Reading side-chain swaps at a nanobody interface

The target is a DUF218 domain-containing protein from Corynebacterium, or possibly one domain of it.

Target sequence: MFRKESTILVLGSKVRGAQPGHVLRWRLEHALELSRHTTGPIVVSGKGEAYVMDDWLIRHGVDYRRLIVEPEATSTNENIENAHALLPDTHEWLVVTSDFHKLRTLAWARHLGVPIRVSSAVTKPPFRVNNFVRECFALPHSLLRIAWRRLLA

Starting nanobody, numbered sequentially along the chain: EVQLVESGGGLVQPGGSLRLSCAASGRTFSRYNMAWFRQAPGQEREFVAGIRPSSEFTLYADSVRGRFTNSRDNSKNTLYLQMNSLRAEDTAVYYCAANSSLIRKDLENPSGYDYWGQGTLVTVSS

Folding the sequences together gives this model.
């Protein structure tokens, strides 16, 4: 359950030229559906992806006044940090990412103190297995990065 | 930072056409929201057309929709306004405007733009 005025954050993924790749397209389709039930801003985040995401959502009917482009983030923590910096008064983010990426997104948000709720897009074959396997390595790596940052703080 | 220079203005008869150009300096032209505004003598500056960095979305003022076409060519760092079916009420100084804000609010609000050209005069008269 999410509030009508929720702020949406869509995490970027691979693009193919001016078009989203399959994983990103599934995220965007999920974000589009959520946008029909919300009125708040929609932040699209990712270096090399954000303008593609912006264009895709506008072409599919999202009011451009809702869209905020964050084009510099290169990692999950930067996606969350940069979005929060753009809209620091946001109480809770509705984060759109892929099902395989949910745990890592939650880990970074908790570390950064940014209150989020994840709404996952379903990842379809043949991309499902490869991405879940990749997350088996990526999640521990992120947890080590978080641990290292907390030791140096 | 960014300098904007408009050109292509002139005198034209009603029903005629003109193409305005706005040359921009800077390597980051493709990241700018760009817009055309116009100001007739004794009137406030009026929004004409705005375009987002993606170049697939252009917002038009109701008074010009269907007659004007706004476009950008990122390889030439140039914004264009093709004005067709010109009317006497289109007479004004036309200004090019730009900003690079990551937050995209309202293309129509002139206070949202950091960079302005000096303007080019368009006169529509029989």
């Amino acid at each position: 359950m999410f509030r009508k005025e929720s702020t949406i954050l869509v995490l970027g993924s691979k693009v193919r030229g001016a078009q989203p790749g399959h994983v990103l397209r599934w995220r965007l389709e999920h974000a589009l559906e959520l946008s029909r039930h919300t009125t708040g801003p929609i932040v699209v985040s990712g270096k090399g992806e954000a303008y593609v995401m912006d264009d895709w959502l506008i072409r599919h009917g999202v009011d451009y006044r809702r869209l905020i482009v964050e084009p510099e983030a290169t990692s999950t923590n930067e996606n969350i940090e940069n979005a929060h910096a753009l809209l620091p008064d946001t109480h809770e983010w509705l984060v759109v990412t892929s099902d395989f990426h949910k745990l890592r997104t939650l880990a970074w948000a908790r570390h950064l103190g940014v209150p989020i709720r994840v709404s996952s897009a379903v990842t379809k074959p043949p991309f499902r297995v490869n991405n879940f396997v990749r997350e088996c390595f990526a999640l521990p790596h992120s947890l080590l990065r978080i641990a290292w940052r907390r030791l140096l703080a | 930072e960014v300098q904007l220079v408009e050109s292509g203005g002139g005198l034209v008869q009603p029903g005629g056409s003109l193409r305005l150009s706005c040359a921009a300096s800077g390597r980051t032209f493709s990241r700018y929201n760009m817009a055309w505004f116009r100001q007739a003598p004794g009137q406030e500056r009026e929004f004409v057309a705005g375009i987002r960095p993606s170049s697939e979305f252009t917002l038009y003022a109701d008074s010009v929709r269907g007659r004007f076409t706004n476009s950008r060519d990122n390889s030439k760092n140039t914004l264009y306004l093709q004005m067709n079916s010109l009317r006497a009420e289109d007479t004004a100084v036309y200004y090019c405007a730009a900003n690079s804000s990551l937050i995209r609010k309202d293309l129509e609000n002139p206070s949202g733009y950091d960079y302005w050209g000096q303007g080019t005069l368009v006169t529509v008269s029989s």

Every effect below comes from comparing modelled interfaces, so structures and outcomes alike are computed rather than measured.

Problem: What does I103T+L107G, in CDR3, do to the starting design?

Solution: The pair is predicted to be harmful. Binder Ile103 originally rests on target Ile68, while Leu107 lies against target Tyr64 and hydrogen-bonds to it through the backbone. The variant cannot be placed reliably on the target. Lost hydrophobic surface is a plausible cause, but either swap could be responsible.

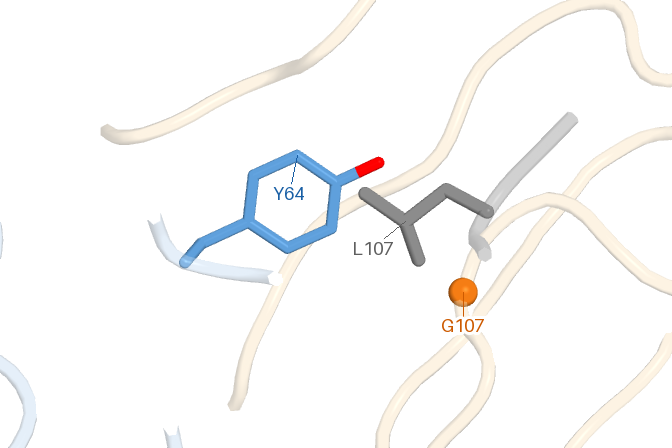
L107G beside target Tyr64, with the old side chain gray, the new one orange and target residues blue. In every panel, a dashed line is a polar contact in that particular model; a bond that most other predictions lack is treated as absent in the text.

Problem: How does the starting design take S54H+L107I?

Solution: This step is expected to hurt. In CDR2, His54 leans on target Tyr51, whereas serine sat against target Asp55. Ile107 still meets Tyr64, but without the backbone hydrogen bond, and binder Phe57 loses touch with that tyrosine. New hydrogen bonds from binder Ser55 and Asp106 apparently do not compensate.

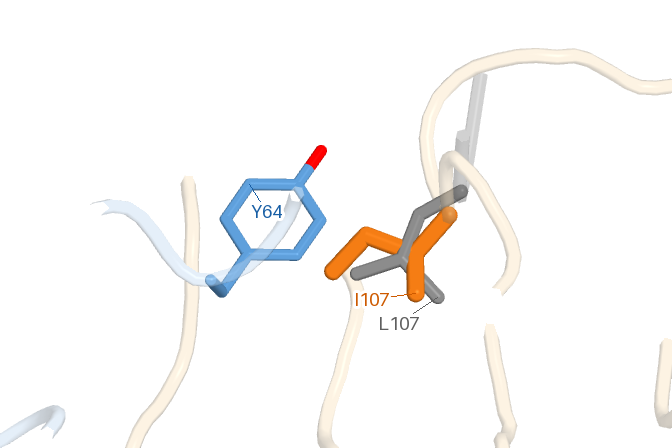
L107I next to target Tyr64.

Problem: What follows from L102I alone, in CDR3?

Solution: It is predicted to be harmless, with no real gain. Binder Leu102 touches target Pro71, and isoleucine touches target Leu86 instead. One nonpolar contact seems to replace another, and the starting design remains the running best.

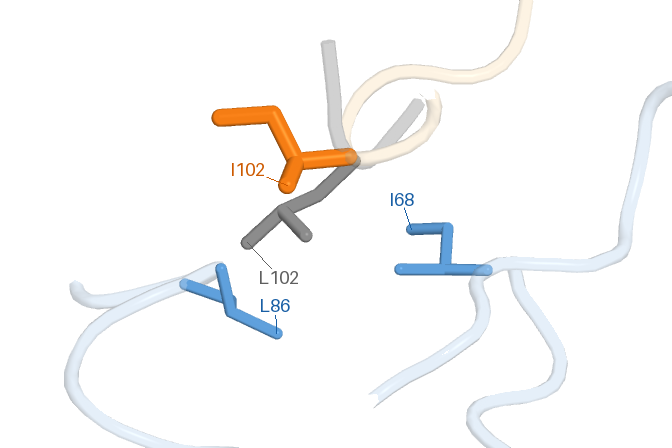
L102I with target Ile68 and Leu86, the old binder laid onto the new pose.

Problem: What about S101A+I103E, also in CDR3?

Solution: The pair is expected to help greatly and becomes the running best. Binder Ser101 has no consistent partner, but Ala101 nestles against Val69, on a target strand, and forms a backbone-to-backbone hydrogen bond with it. Glu103 only grazes target Leu67 and Ile68. Binder Asp106 gains a hydrogen bond to Tyr64, and Arg31 settles against target Glu72. A closer fit to the strand may explain the gain, though neither swap is tested alone.

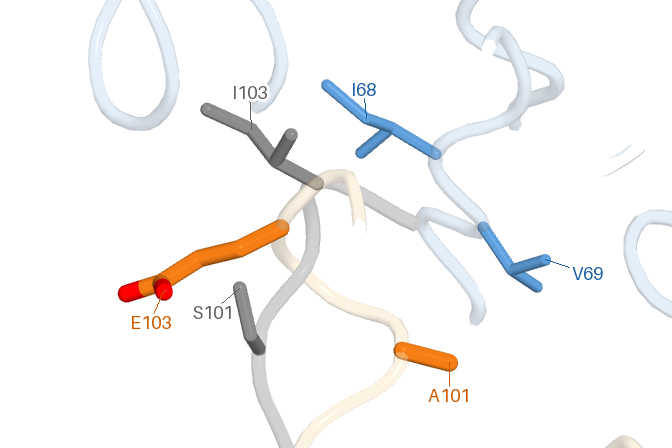
S101A+I103E with target Ile68 and Val69, the old binder laid onto the new pose.

Problem: With Ala101 and Glu103 in place, what does S54R+D106E do?

Solution: It is predicted to be very harmful. Binder Asp106 hydrogen-bonds to target Tyr64 and forms a salt bridge with Arg65. Glutamate keeps the charge but hardly engages either, perhaps because its extra carbon misplaces the carboxylate. Meanwhile, Arg54 presses on target Tyr51, which serine only skimmed. Both swaps are suspects, and the running best stands.

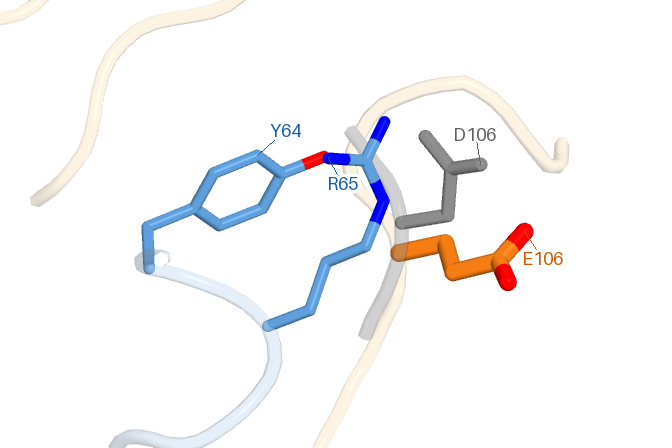
D106E beside target Tyr64 and Arg65.

Problem: How does the running best respond to A101L+D106N?

Solution: These swaps are expected to hurt. Binder Leu101 loses alanine's contact and backbone bond with target Val69 and merely brushes Ile68 and Leu86, suggesting it is too large to lie close to the strand. Neutral Asn106 hydrogen-bonds to target Arg65, but gives up the salt bridge and the bond to Tyr64.

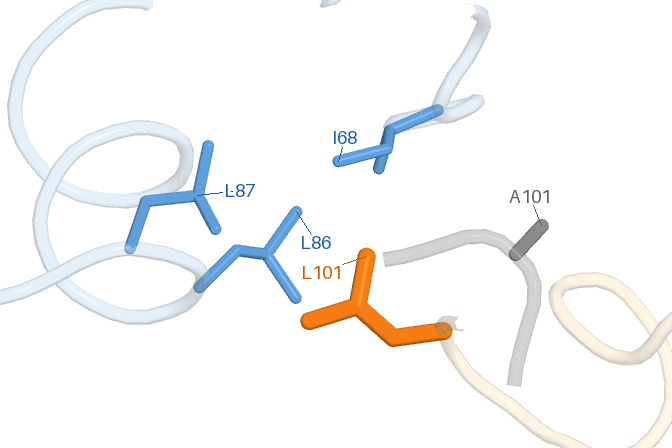
A101L with target Ile68, Leu86 and Leu87, the old binder laid onto the new pose.

Problem: What happens with R31N+R52W, spanning CDR1 and CDR2?

Solution: The step is predicted to be strongly harmful. Binder Arg31 forms a salt bridge with target Glu72, and Arg52 forms another with target Asp54 while lying against Tyr64. Neither replacement carries a positive charge, and the model finds no dependable binding arrangement. This step alone cannot say which arginine matters more.

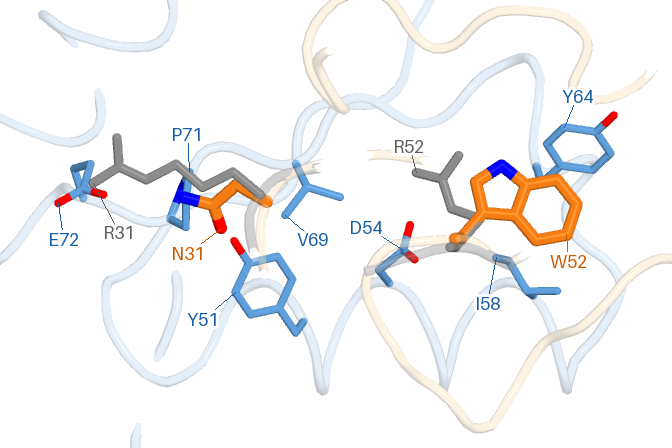
R31N+R52W near target Asp54, Tyr64 and Glu72, the variant laid onto the earlier design's pose.

Problem: What is the effect of S54W by itself?

Solution: Expect it to hurt badly. Binder Ser54 lightly touches target Tyr51 and Asp55. Tryptophan lies against Tyr51, but binder Glu56 loses contact with Asp55, and Arg31 no longer rests on Glu72. Relieving the like-charge pairing of Glu56 and Asp55 does not rescue it. The bulky ring probably disturbs how the loop sits, so an added contact need not be an advantage.

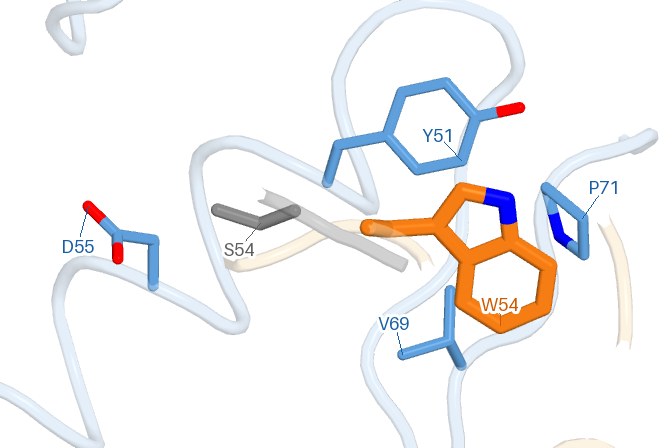
S54W among target Tyr51, Asp55, Val69 and Pro71.

Problem: Where does F57R, in CDR2, take the design?

Solution: It is predicted to be very harmful. Binder Phe57 covers target Ile58 and Tyr64, and with arginine there, no trustworthy pose emerges. A flexible, charged side chain is presumably a poor substitute for a flat ring on this hydrophobic patch.

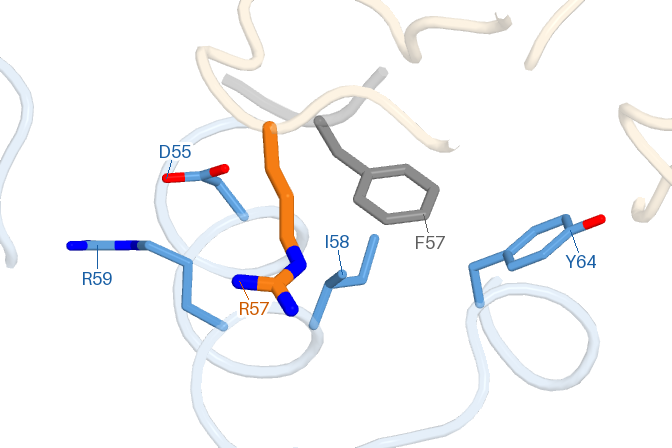
F57R near target Asp55, Ile58, Arg59 and Tyr64.

Problem: What should we expect from R31N+S54G?

Solution: The pair is predicted to be helpful and becomes the running best. Binder Asn31 gives up the Glu72 salt bridge and only skims target Tyr51 and Pro71. Gly54, like serine, makes little contact. Yet binder Ser30 gains a hydrogen bond to Tyr51, and Arg52 now reaches target Ile58. Smaller residues may let the loops settle closer, although the credit cannot be divided. Since Asn31 is tolerated here, R52W looks the likelier culprit in the earlier pair.

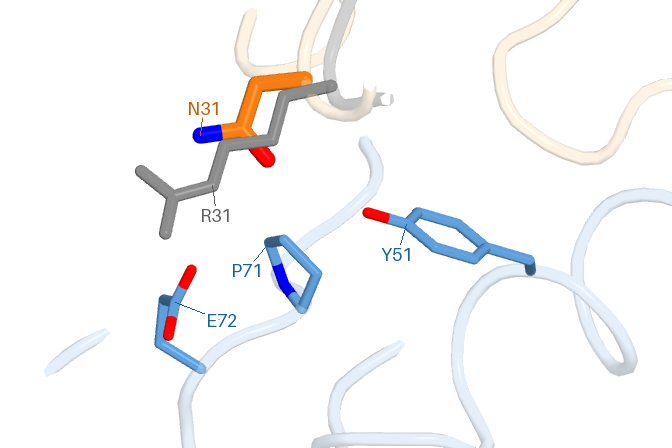
R31N with target Tyr51, Pro71 and Glu72.

Problem: With Asn31 and Gly54 carried forward, how does G54L+A101S fare?

Solution: It is expected to hurt a great deal. Binder Leu54 leans on target Tyr51, while Ser101 trades the backbone bond with Val69 for a hydrogen bond to that same tyrosine. Binder Ser30 loses its bonds to Tyr51. Crowding at the tyrosine and release of the strand could both contribute.

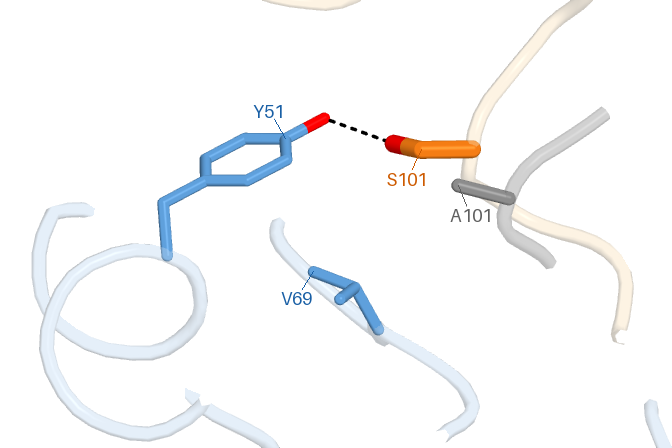
A101S with target Tyr51 and Val69.

Problem: What does R52K+F57I do to the running best?

Solution: The prediction is that it is very harmful. Binder Arg52 and Phe57 both cover target Ile58 and Tyr64, with the arginine also paired to target Asp54. The variant has no reliable placement. Lysine keeps the charge and isoleucine the hydrophobicity, but both lack the flat groups they replace, so shape may matter at one or both positions.

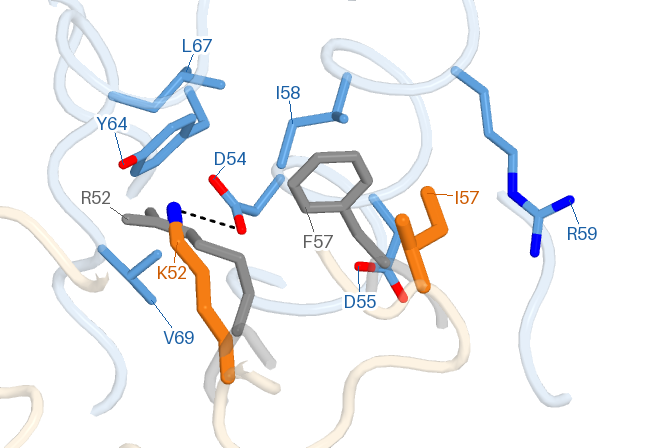
R52K+F57I near target Asp54, Ile58 and Tyr64.

Problem: What comes of R104G, in CDR3?

Solution: This swap is expected to hurt severely. Binder Arg104 stretches across target Pro41, Arg65, Arg66 and Ile68, whereas glycine leaves only faint contact. Farther away, Ala101 loses its backbone bond to Val69 and Arg52 leaves Ile58. With positive residues among its partners, Arg104 probably contributes mostly through its long contact surface, and glycine may also loosen the loop.

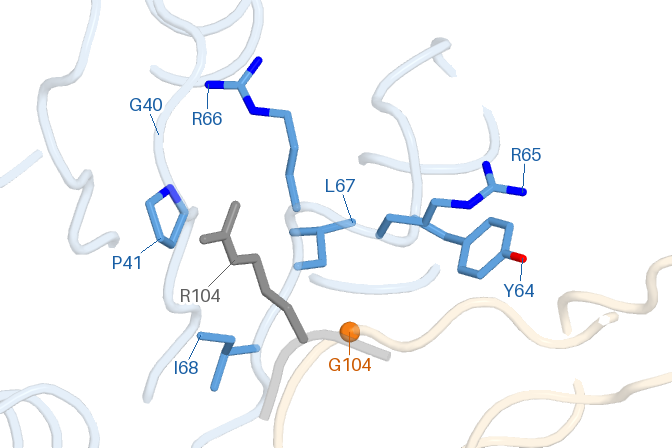
R104G with target Pro41, Arg65, Arg66 and Ile68.

Problem: How does F57I+L59V play out in CDR2?

Solution: It is predicted to be strongly harmful. Binder Ile57 keeps target Ile58 but exchanges Tyr64 for target Arg59. Binder Val59 still touches Tyr64, as leucine did. Despite new hydrogen bonds elsewhere, binder Ser30 lets go of Tyr51 and Arg52 of Ile58. The shorter, branched side chains may cover the patch less well and shift the binder.

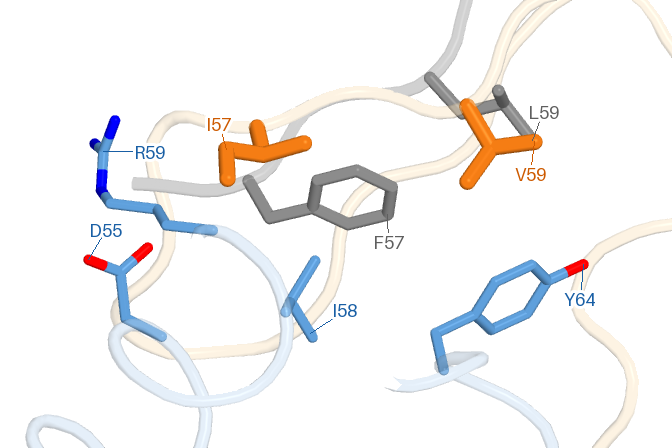
F57I+L59V with target Asp55, Ile58, Arg59 and Tyr64.

Problem: And what of L59N+L102I?

Solution: Together they are expected to hurt considerably. Binder Asn59 scarcely meets target Tyr64, and the bond from Ala101 to Val69 disappears. Ile102 rests on target Leu86, as Leu102 does in the running best. Because L102I made little difference on the starting design, the polar residue at 59 is the likelier cause.

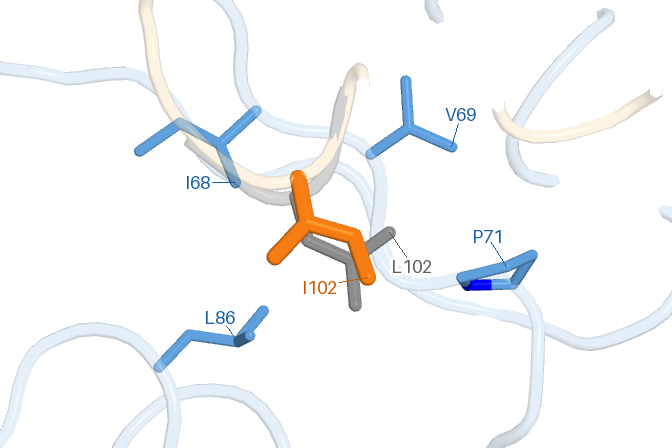
L102I with target Ile68, Val69, Pro71 and Leu86.

Problem: What does P53I+G54A bring to CDR2?

Solution: The step is predicted to be very harmful. Binder Pro53 sits against target Tyr51, but isoleucine finds no lasting partner. Ala54 meets the tyrosine instead, and binder Ser30 loses its hydrogen bonds there. Proline may be shaping the turn, or even a methyl group at 54 may intrude.

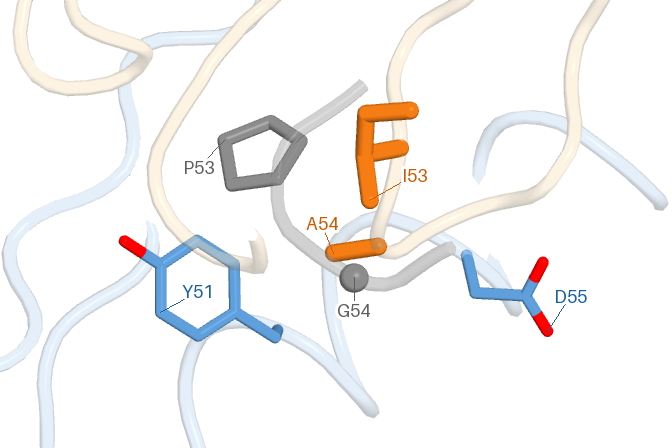
P53I+G54A with target Tyr51 and Asp55.

Problem: How does the running best take L102A?

Solution: The swap is expected to help, giving a new running best. Binder Ala102 still touches target Leu86. Asn31 now lies against target Val69 and Pro71 and hydrogen-bonds to the Val69 backbone, while Ser30 keeps only its backbone bond to Tyr51. Trimming the side chain may make room for CDR1 to approach the strand, which would also explain why the equally large isoleucine brought no gain.

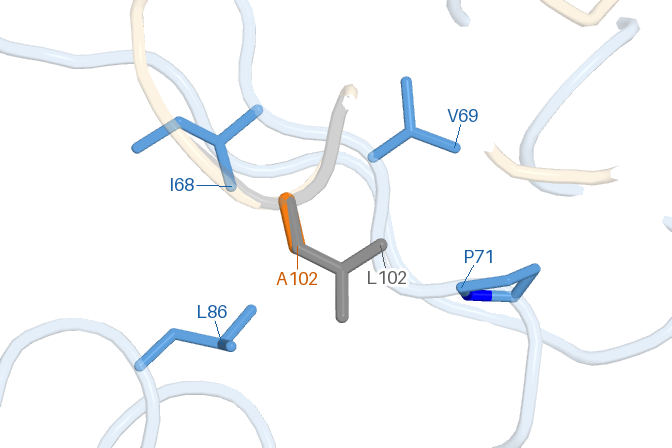
L102A with target Ile68, Val69, Pro71 and Leu86.

Problem: With Ala102 carried forward, what does P53N+E103D do?

Solution: It is predicted to be very harmful. The variant yields no credible pose. Asparagine removes the binder's proline ring from target Tyr51 and may relax the turn. Binder Glu103 only grazes target Leu67 and Ile68, so its contacts do not show why aspartate would matter, but that swap cannot be cleared.

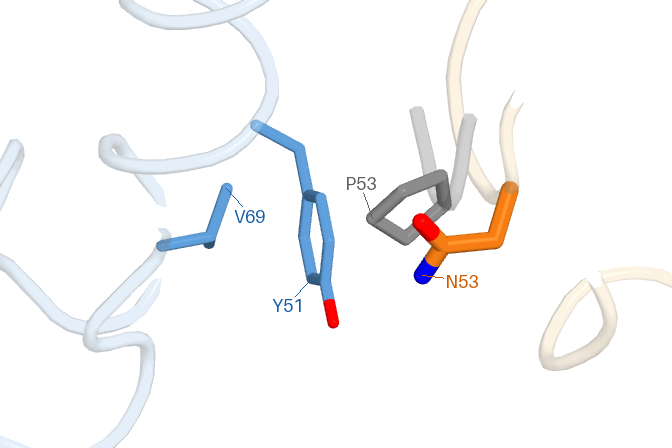
P53N near target Tyr51 and Val69.

The best design overall carries R31N+S54G+S101A+L102A+I103E. It is predicted to bind far better than the start, with a confidently modelled interface.

Final sequence: EVQLVESGGGLVQPGGSLRLSCAASGRTFSNYNMAWFRQAPGQEREFVAGIRPGSEFTLYADSVRGRFTNSRDNSKNTLYLQMNSLRAEDTAVYYCAANSAAERKDLENPSGYDYWGQGTLVTVSS

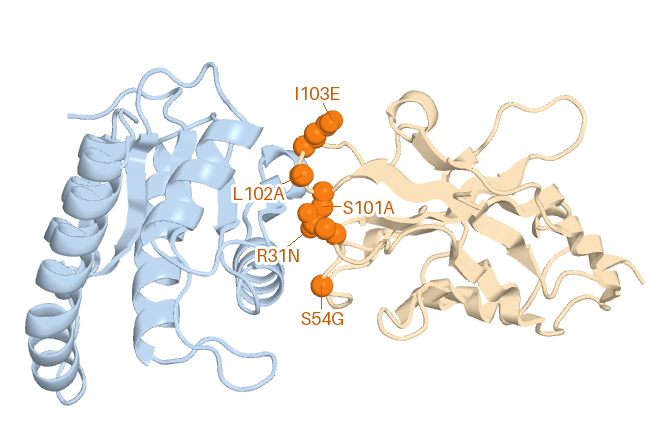
The whole final complex, with the target pale blue, the binder pale orange and side chains that differ from the start as orange spheres.

What does this target want from a binder? The predictions favor thorough coverage of target Ile58 and Tyr64. An aromatic Phe57 and an Arg52 that also pairs with target Asp54 cover both, while Leu59 and Leu107 add hydrophobic contact with the tyrosine and Asp106 hydrogen-bonds to it. They also favor a long Arg104 spanning target Pro41, Arg66 and Ile68 and bonding to the Arg65 backbone.

Near target Tyr51 and Val69, the predictions favor compact binder residues: Pro53 and Gly54 by the tyrosine, Ala101 and Asn31 bonding to the Val69 backbone, and Ala102 against target Leu86. Glu103 accompanies the large gain but has no clear role of its own.

They argue against bulk at binder position 54, charge at 57 and removal of the side chain at 104. With less certainty, because the swaps come in pairs, they also discourage bulk at 101, polarity at 59, replacing Pro53, and seemingly conservative changes at 52, 106 and 107.